The target, a bacterial core-binding (CB) domain-containing protein: MSTSINLKDGAAQYIEHLEAVGKKPSTVGTARRTMDLFVGHLGEGKEVAKILPVHVAGFFKSEAATTLNEKPRAKASILQIRRIVRSALVFWHEQGLLDNVPLPKTEKKFLEPRKDGKARAEANVQSADAQPEATTNTKQEVQE

The starting design, a 63-residue minibinder: SYYERALEKFLLEMLEEGFDKKDEDDLLDLYKDLVYEEFEYYPERIVRRVFYRTYYEWKRRNQ

Predicted structure:
Amino acid sequence: MSTSINLKDGAAQYIEHLEAVGKKPSTVGTARRTMDLFVGHLGEGKEVAKILPVHVAGFFKSEAATTLNEKPRAKASILQIRRIVRSALVFWHEQGLLDNVPLPKTEKKFLEPRKDGKARAEANVQSADAQPEATTNTKQEVQE
Amino acid sequence: SYYERALEKFLLEMLEEGFDKKDEDDLLDLYKDLVYEEFEYYPERIVRRVFYRTYYEWKRRNQ
Repeated sequence: MSTSINLKDGAAQYIEHLEAVGKKPSTVGTARRTMDLFVGHLGEGKEVAKILPVHVAGFFKSEAATTLNEKPRAKASILQIRRIVRSALVFWHEQGLLDNVPLPKTEKKFLEPRKDGKARAEANVQSADAQPEATTNTKQEVQE
Repeated sequence: SYYERALEKFLLEMLEEGFDKKDEDDLLDLYKDLVYEEFEYYPERIVRRVFYRTYYEWKRRNQ
């Protein structure tokens, strides 16, 4: 079923997957650049099967993942890099190339779908926000 | 509303970083994910309200 592959080939497989499922070119481009950073950090010859949580944590804290041209990356860009790496790790796990998804403990919660776990607090806020809710729900989304 | 201002700032920073090249629906979906990851708090109605208000105001200012 699965074979041991190096990180360079694993990254290529992930990008091919994104293309095959119809992701837009801008999405694929961002993922490709992120994979280049990740591969560069761990090394092209790193076996995908040997990626451990400590390697992922190290990348997330690395200069490559946190700065660009000696300036801090915007927070959204940092988070997107992390999100793409998580997506790639999940993909490799689904392909049988990893025995588990090797995320740091604090990152594993992001493998689950977004929860509206604050919906009860939001319901209380709804009582206070009746005016803004009407504006938000009715027409502004279609005015172009 | 400190939280709503933080949401607004976060989106404006995204738009300045080139995330404006995504179509609106893709941008909204990404914004939701990144807000959840950054703040670990996701009141969807508020997040959507801030998104549409901020996004269309930004578009008017940037033509």

The site is a small nonpolar patch surrounded by positive charge. The binder's Phe10, Met14 and Leu34 gather around target Ala76 and Leu79, while acidic side chains in and around its second helix pair with target Lys24, Lys75, Arg83, Arg86, Lys109 and Arg114. Each round edits the incumbent, the best design so far. Structures and outcomes alike are computed, so a predicted interface, not an assay, decides each verdict.

Round 1 makes Asp26→Glu in helix 2, and predicted binding is essentially unchanged. The aspartate forms a salt bridge with target Lys24. In a shifted pose, the longer glutamate lies against that lysine and hydrogen-bonds to target Ser26 and Thr27. It looks like an even trade, and the starting design stays.

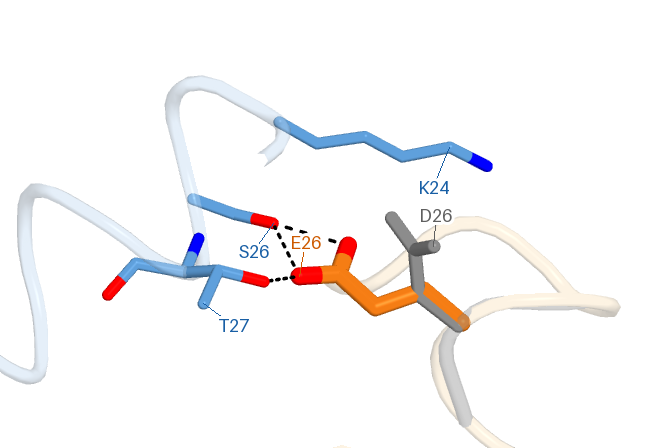
Asp26→Glu beside target Lys24, Ser26 and Thr27, with the old side chain gray, the new one orange and target residues blue. Each close-up shows one of several predicted models, with close polar atoms joined by dashes; the text goes by what most predictions agree on, which may be fewer bonds.

Round 2, Met14→Ile in helix 1, is predicted to weaken binding. Methionine rests on target Ala76, and the shorter, β-branched isoleucine may fit there less easily. The variant cannot be placed reliably on the target, so that remains a guess. Met14 is kept.

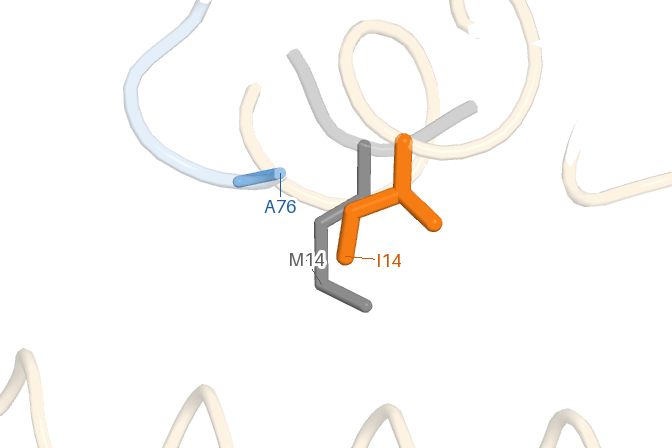
Met14→Ile next to target Ala76.

In round 3, Asp33→Trp in helix 2 weakens predicted binding. The aspartate lies against target Arg83 and forms salt bridges with it and Arg114. The variant has no dependable pose, but a bulky neutral ring would presumably forfeit that charge pairing. The edit is dropped.

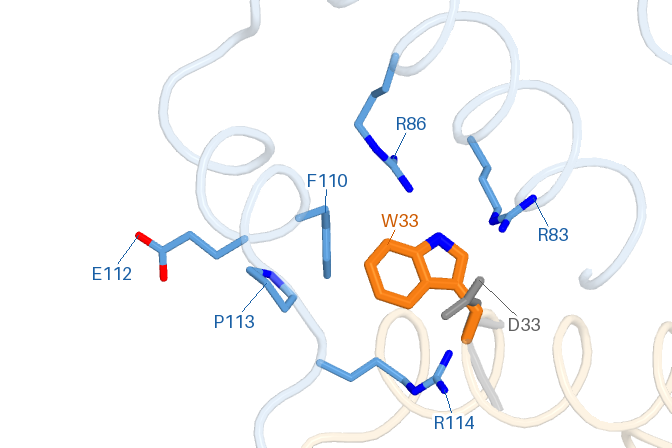
Asp33→Trp, overlaid on the earlier pose, with target Arg83, Arg86, Phe110 and Arg114.

Round 4 tries Leu34→Phe in helix 2, which is predicted to strengthen binding greatly. Leucine covers target Ala76 and Leu79, and the ring keeps both while reaching Gln80. I suspect its broad, wholly nonpolar face suits this patch better. The binder also resettles. Its Tyr36 now meets target Lys109 through packing and a backbone hydrogen bond, its Glu40 loses the salt bridge to that lysine, and its Phe10 and Met14 leave target Ala76. This variant becomes the incumbent.

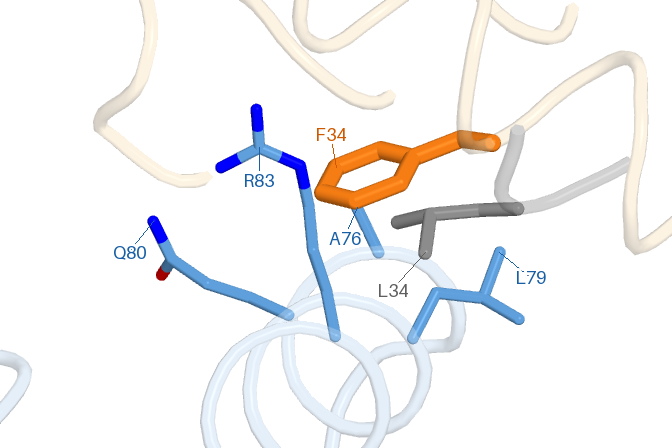
Leu34→Phe with target Ala76, Leu79, Gln80 and Arg83.

With Glu37→Gln in round 5, modelled binding weakens sharply. This helix 2 glutamate forms salt bridges with target Arg82 and Arg86, though it also sits near target Glu107. Glutamine keeps the packing against target Leu79 and Phe110, but the pose moves and the ion pairs give way to a hydrogen bond with Arg86. Losing them without compensation may be the cost in this background. The incumbent stands.

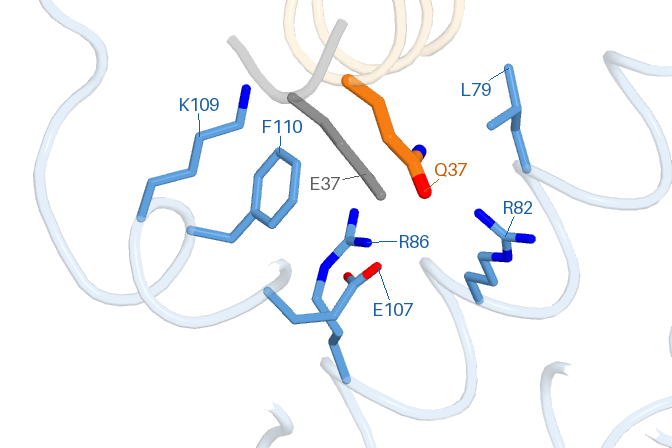
Glu37→Gln among target Leu79, Arg82, Arg86, Glu107 and Phe110.

Round 6 combines Lys22→Tyr, Lys32→Gln and Glu37→Ala, and together they are predicted to strengthen binding. In the loop before helix 2, Lys22 only grazes the target, whereas tyrosine hydrogen-bonds to target Thr30 and Gln80. On helix 2, Gln32 stays against target Arg114 without the lysine's like charge. Ala37 gives up the salt bridges and retains only target Phe110, so an acid here is not indispensable. The pose shifts, bringing binder Lys21 near the similarly charged target Arg33. New hydrogen bonds and reduced repulsion may outweigh the losses, but no single edit can take the credit. All three carry forward.

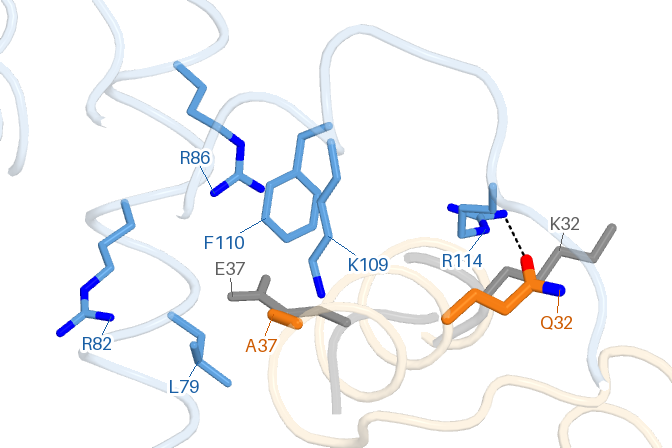
Glu37→Ala and Lys32→Gln with target Arg82, Arg86, Phe110 and Arg114.

Round 7 brings Asp29→Gln in helix 2, and binding is predicted to weaken greatly. Both side chains merely brush target Arg83, so the contacts do not explain it, although the pose moves. Longer-range attraction between the acid and this basic surface could matter. Asp29 stays.

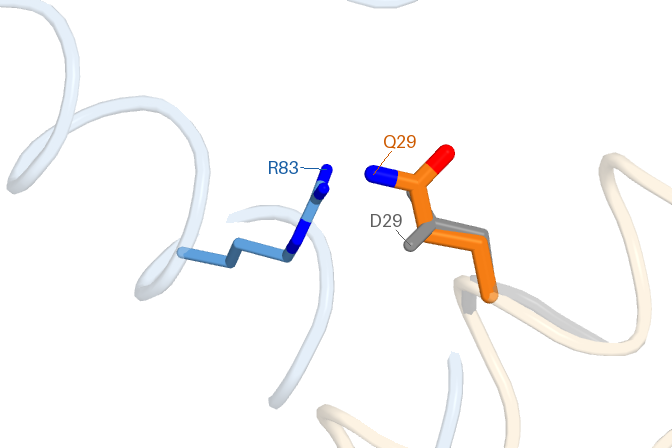
Asp29→Gln near target Arg83, with the old binder overlaid on the new pose.

Phe34→Met, in round 8, weakens predicted binding by a wide margin. The ring spans target Ala76, Leu79 and Gln80, while the methionine variant finds no convincing placement. Being nonpolar is apparently not enough, and a flexible chain may be a poor substitute for a flat, rigid face. The incumbent keeps Phe34.

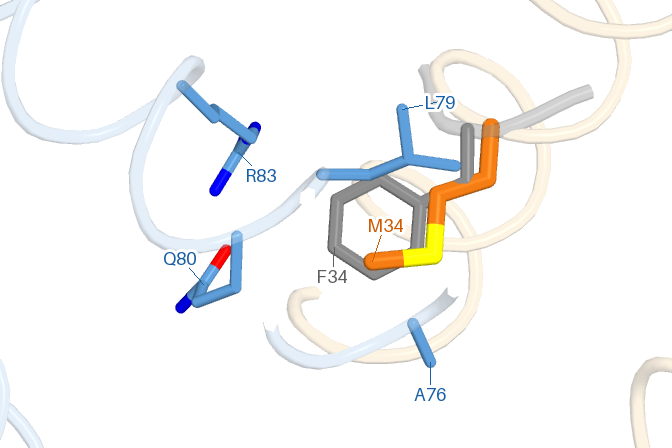
Phe34→Met with target Ala76, Leu79, Gln80 and Arg83.

Round 9 pairs Asp26→Glu with Pro43→Asp, and predicted binding strengthens. Glu26 holds the salt bridge to target Lys24 and adds a hydrogen bond to Thr27. In the loop before helix 3, Pro43 has no consistent contact, and its replacement sits near target Asp116, hardly an attractive pairing. Yet as the pose shifts, binder Asp29 gains a salt bridge to target Arg114, and target Ala119 picks up packing from binder Tyr36 and a main-chain hydrogen bond with binder Glu40. Since Asp26→Glu alone was neutral in the starting design, removing the proline may help the loop settle, but the backgrounds differ and the credit stays with the pair. Both edits join the incumbent.

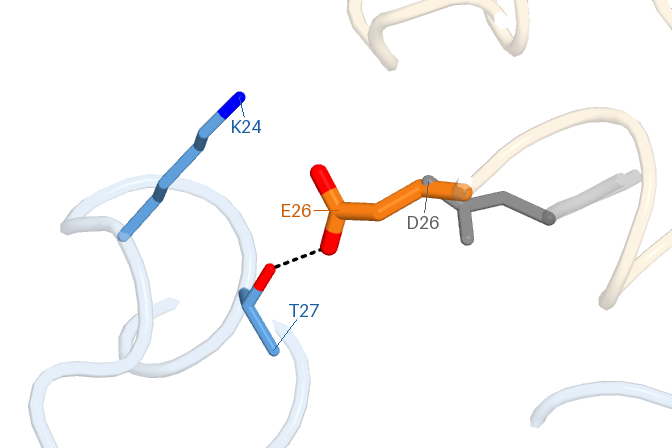
Asp26→Glu with target Lys24 and Thr27.

Round 10 reverses a charge in helix 1 with Glu17→Lys, which is predicted to weaken binding severely. The glutamate lies against target Ala74, and the variant's position is uncertain. There is no salt bridge to lose, so my guess is that added positive charge is unwelcome on so basic a surface. Glu17 remains.

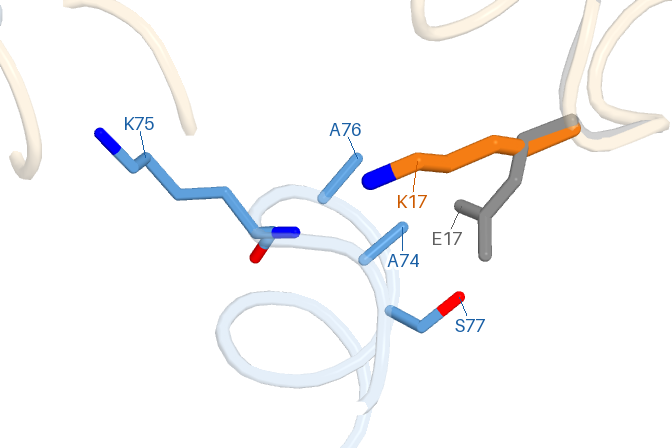
Glu17→Lys, overlaid on the earlier pose, with target Ala74, Lys75, Ala76 and Ser77.

In round 11, Glu26→Asp, Gln32→Lys and Asp43→Ile together weaken modelled binding greatly. In the incumbent, Glu26 engages target Lys24 and Thr27, Gln32 hydrogen-bonds to target Arg114, and Asp43 lies near target Asp116. No trustworthy pose emerges for the variant. Returning a lysine to the arginine's side is one suspect, but the effects cannot be separated, and none of the edits is kept.

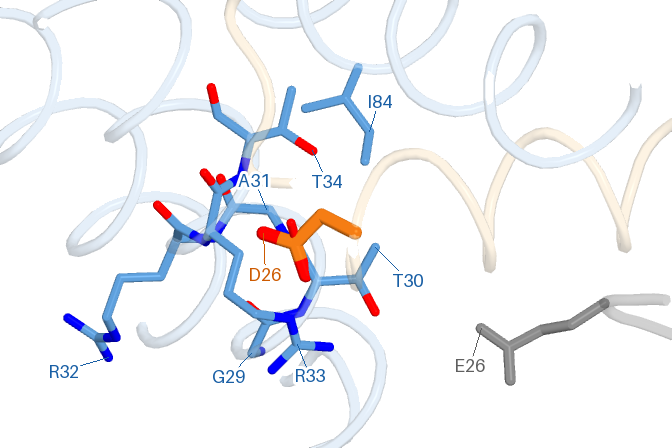
Glu26→Asp, overlaid on the earlier pose, with target Thr30, Arg33 and Ile84 among the residues drawn.

Round 12 makes Phe10→Glu, Phe19→Met and Phe39→Met, and the prediction is much weaker binding. Loop residue Phe19 sits on target Ala76 and Gln80. Binder Phe10 only skims target Lys75 and Leu79, as loop residue Phe39 does target Ala119. The variant cannot be placed with confidence. Removing three rings could disturb the interface, the binder's own core or both. The incumbent holds.

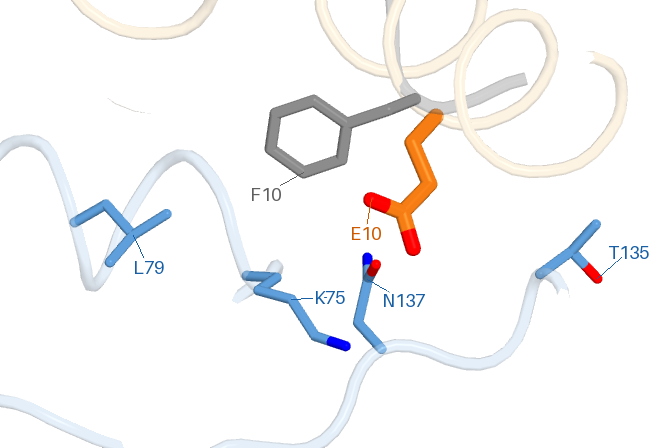
Phe10→Glu, overlaid on the earlier pose, with target Lys75, Leu79, Thr135 and Asn137.

Glu40→Gln, in round 13, leaves predicted binding about where it was. This loop glutamate bonds to target Ala119 backbone to backbone, while glutamine, in a shifted pose, rests against target Asn124. The charge seems to matter little here, and the incumbent is unchanged.

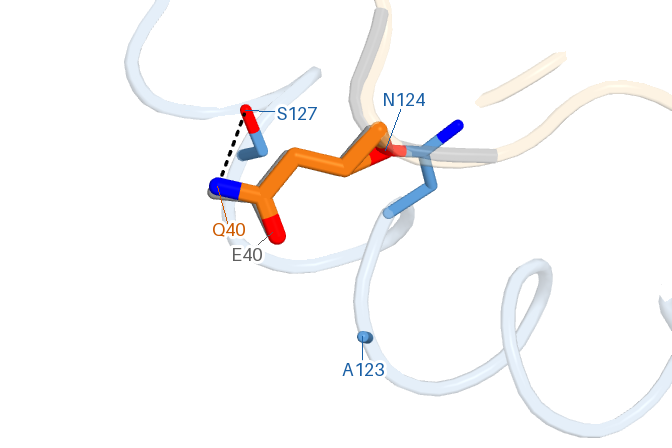
Glu40→Gln with target Ala123, Asn124 and Ser127, the old binder overlaid on the new pose.

Round 14 adds a hydroxyl with Phe34→Tyr and is predicted to weaken binding greatly. Tyrosine keeps the packing on target Ala76, Leu79 and Gln80 and even hydrogen-bonds to the Gln80 backbone, so the contacts alone give no explanation. Perhaps accommodating a polar group here costs more than the bond repays. Phe34 is retained.

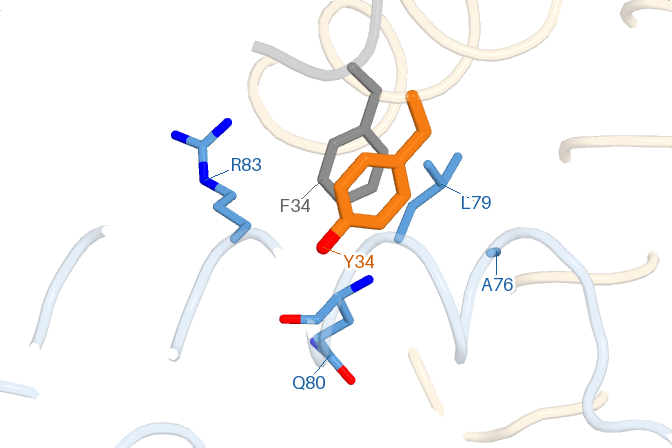
Phe34→Tyr with target Ala76, Leu79, Gln80 and Arg83.

For round 15 the edit is Phe10→His in helix 1, and predicted binding weakens steeply. Phenylalanine lightly touches target Lys75 and Leu79, and histidine makes no lasting contact. The binder moves, so that its Glu17 leaves target Ala74 and its Phe19 and Phe34 leave target Gln80. New contacts, from binder Phe19 to target Ser77 and from the binder's Asp29 backbone to target Arg83 and Arg114, evidently do not compensate. Phe10 may chiefly brace other interface residues, and it stays.

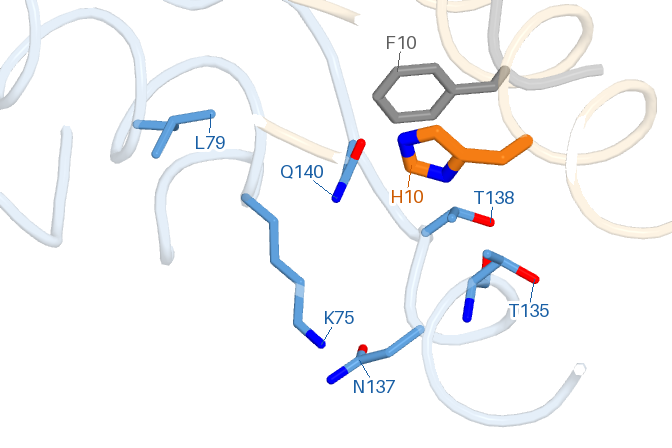
Phe10→His with target Lys75, Leu79, Thr135 and Asn137.

Round 16, Phe10→Leu, is expected to weaken binding. Leucine also loses the ring's light contact with the target, and the pose shifts. The penalty is smaller than with histidine, consistent with a supporting position that needs both bulk and nonpolar character. The edit is set aside.

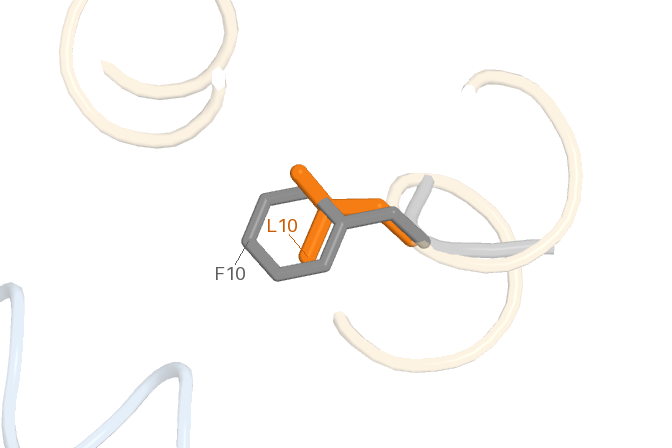
Phe10→Leu, with the old binder overlaid on the new pose and no target residue close enough to draw.

Round 17 couples Phe34→Gln with Asp43→Arg, and computed binding is far weaker. Gln34 still lies on target Ala76 and Leu79 and hydrogen-bonds to the Ala76 backbone, but it loses Gln80. Arg43 removes the like-charge pairing with target Asp116 yet hardly reaches it, and binder Tyr42 loses its hydrogen bond to target Arg114. Earlier rounds make the missing ring the likelier cause, though this one cannot isolate it. Neither edit is adopted.

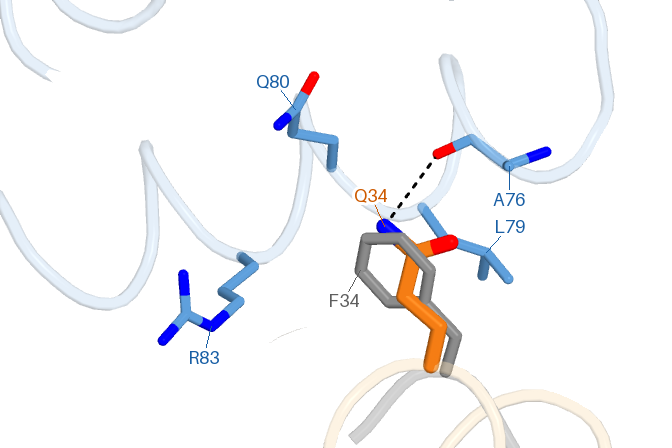
Phe34→Gln with target Ala76, Leu79, Gln80 and Arg83.

In round 18, Tyr41→Met and Glu44→Leu are predicted to weaken binding substantially. Loop residue Tyr41 rests on target Gly117, whereas methionine has no stable partner. Glu44, in helix 3, makes a backbone hydrogen bond to target Asp116, which leucine only grazes. As the binder shifts, its Glu26 gains packing on target Lys24, but its Asp29 loses salt bridges to target Arg83 and Arg114, and its Gln32 loses a hydrogen bond to the latter. This region may help hold helix 2 in register. Both edits are discarded.

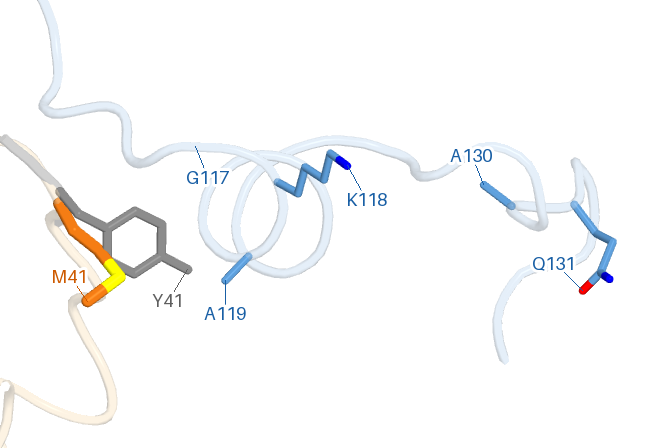
Tyr41→Met with target Gly117, Lys118 and Ala119.

The best design overall is the incumbent from round 9, predicted to bind far more strongly than the start, with a confidently modelled interface. It carries Lys22→Tyr, Asp26→Glu, Lys32→Gln, Leu34→Phe, Glu37→Ala and Pro43→Asp.

Its sequence: SYYERALEKFLLEMLEEGFDKYDEDELLDLYQDFVYAEFEYYDERIVRRVFYRTYYEWKRRNQ

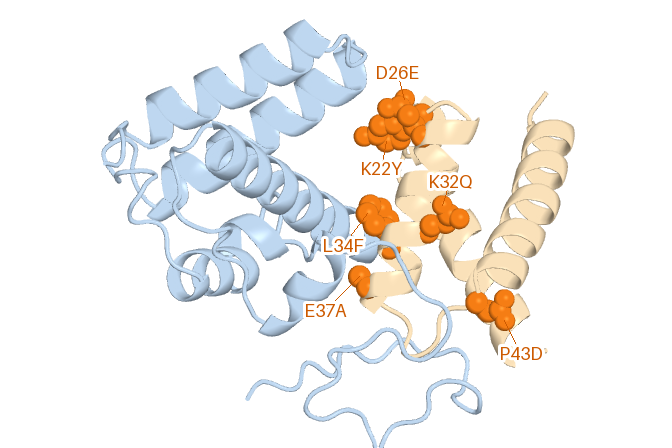
The final complex, with the target pale blue, the binder pale orange and side chains that differ from the start as orange spheres.

The predictions favor a binder that sets phenylalanine at position 34 against target Ala76, Leu79 and Gln80, with Phe19 alongside and Phe10 probably in support. Around that center they favor acids facing the basic rim: binder Asp23 and Glu26 at target Lys24, Asp29 and Asp33 at target Arg83 and Arg114, and Glu38 at target Lys75. Neutral hydrogen bonders at binder positions 22 and 32 appear suitable, though they were tested only in combination. Binder Tyr36 and residues 40 to 44 extend the interface along target Lys109 to Ala119, partly through backbone bonds.

The predictions argue against aliphatic or polar substitutes for the binder's Phe10 and Phe34, lysine at 17, glutamine at 29 and tryptophan at 33. Acids need judging one at a time: Glu40 can be neutralized with little effect, while Glu37 fares badly as glutamine alone yet gives way to alanine within a favorable combination. As tyrosine at position 34 shows, an extra hydrogen bond is no guarantee of stronger predicted binding.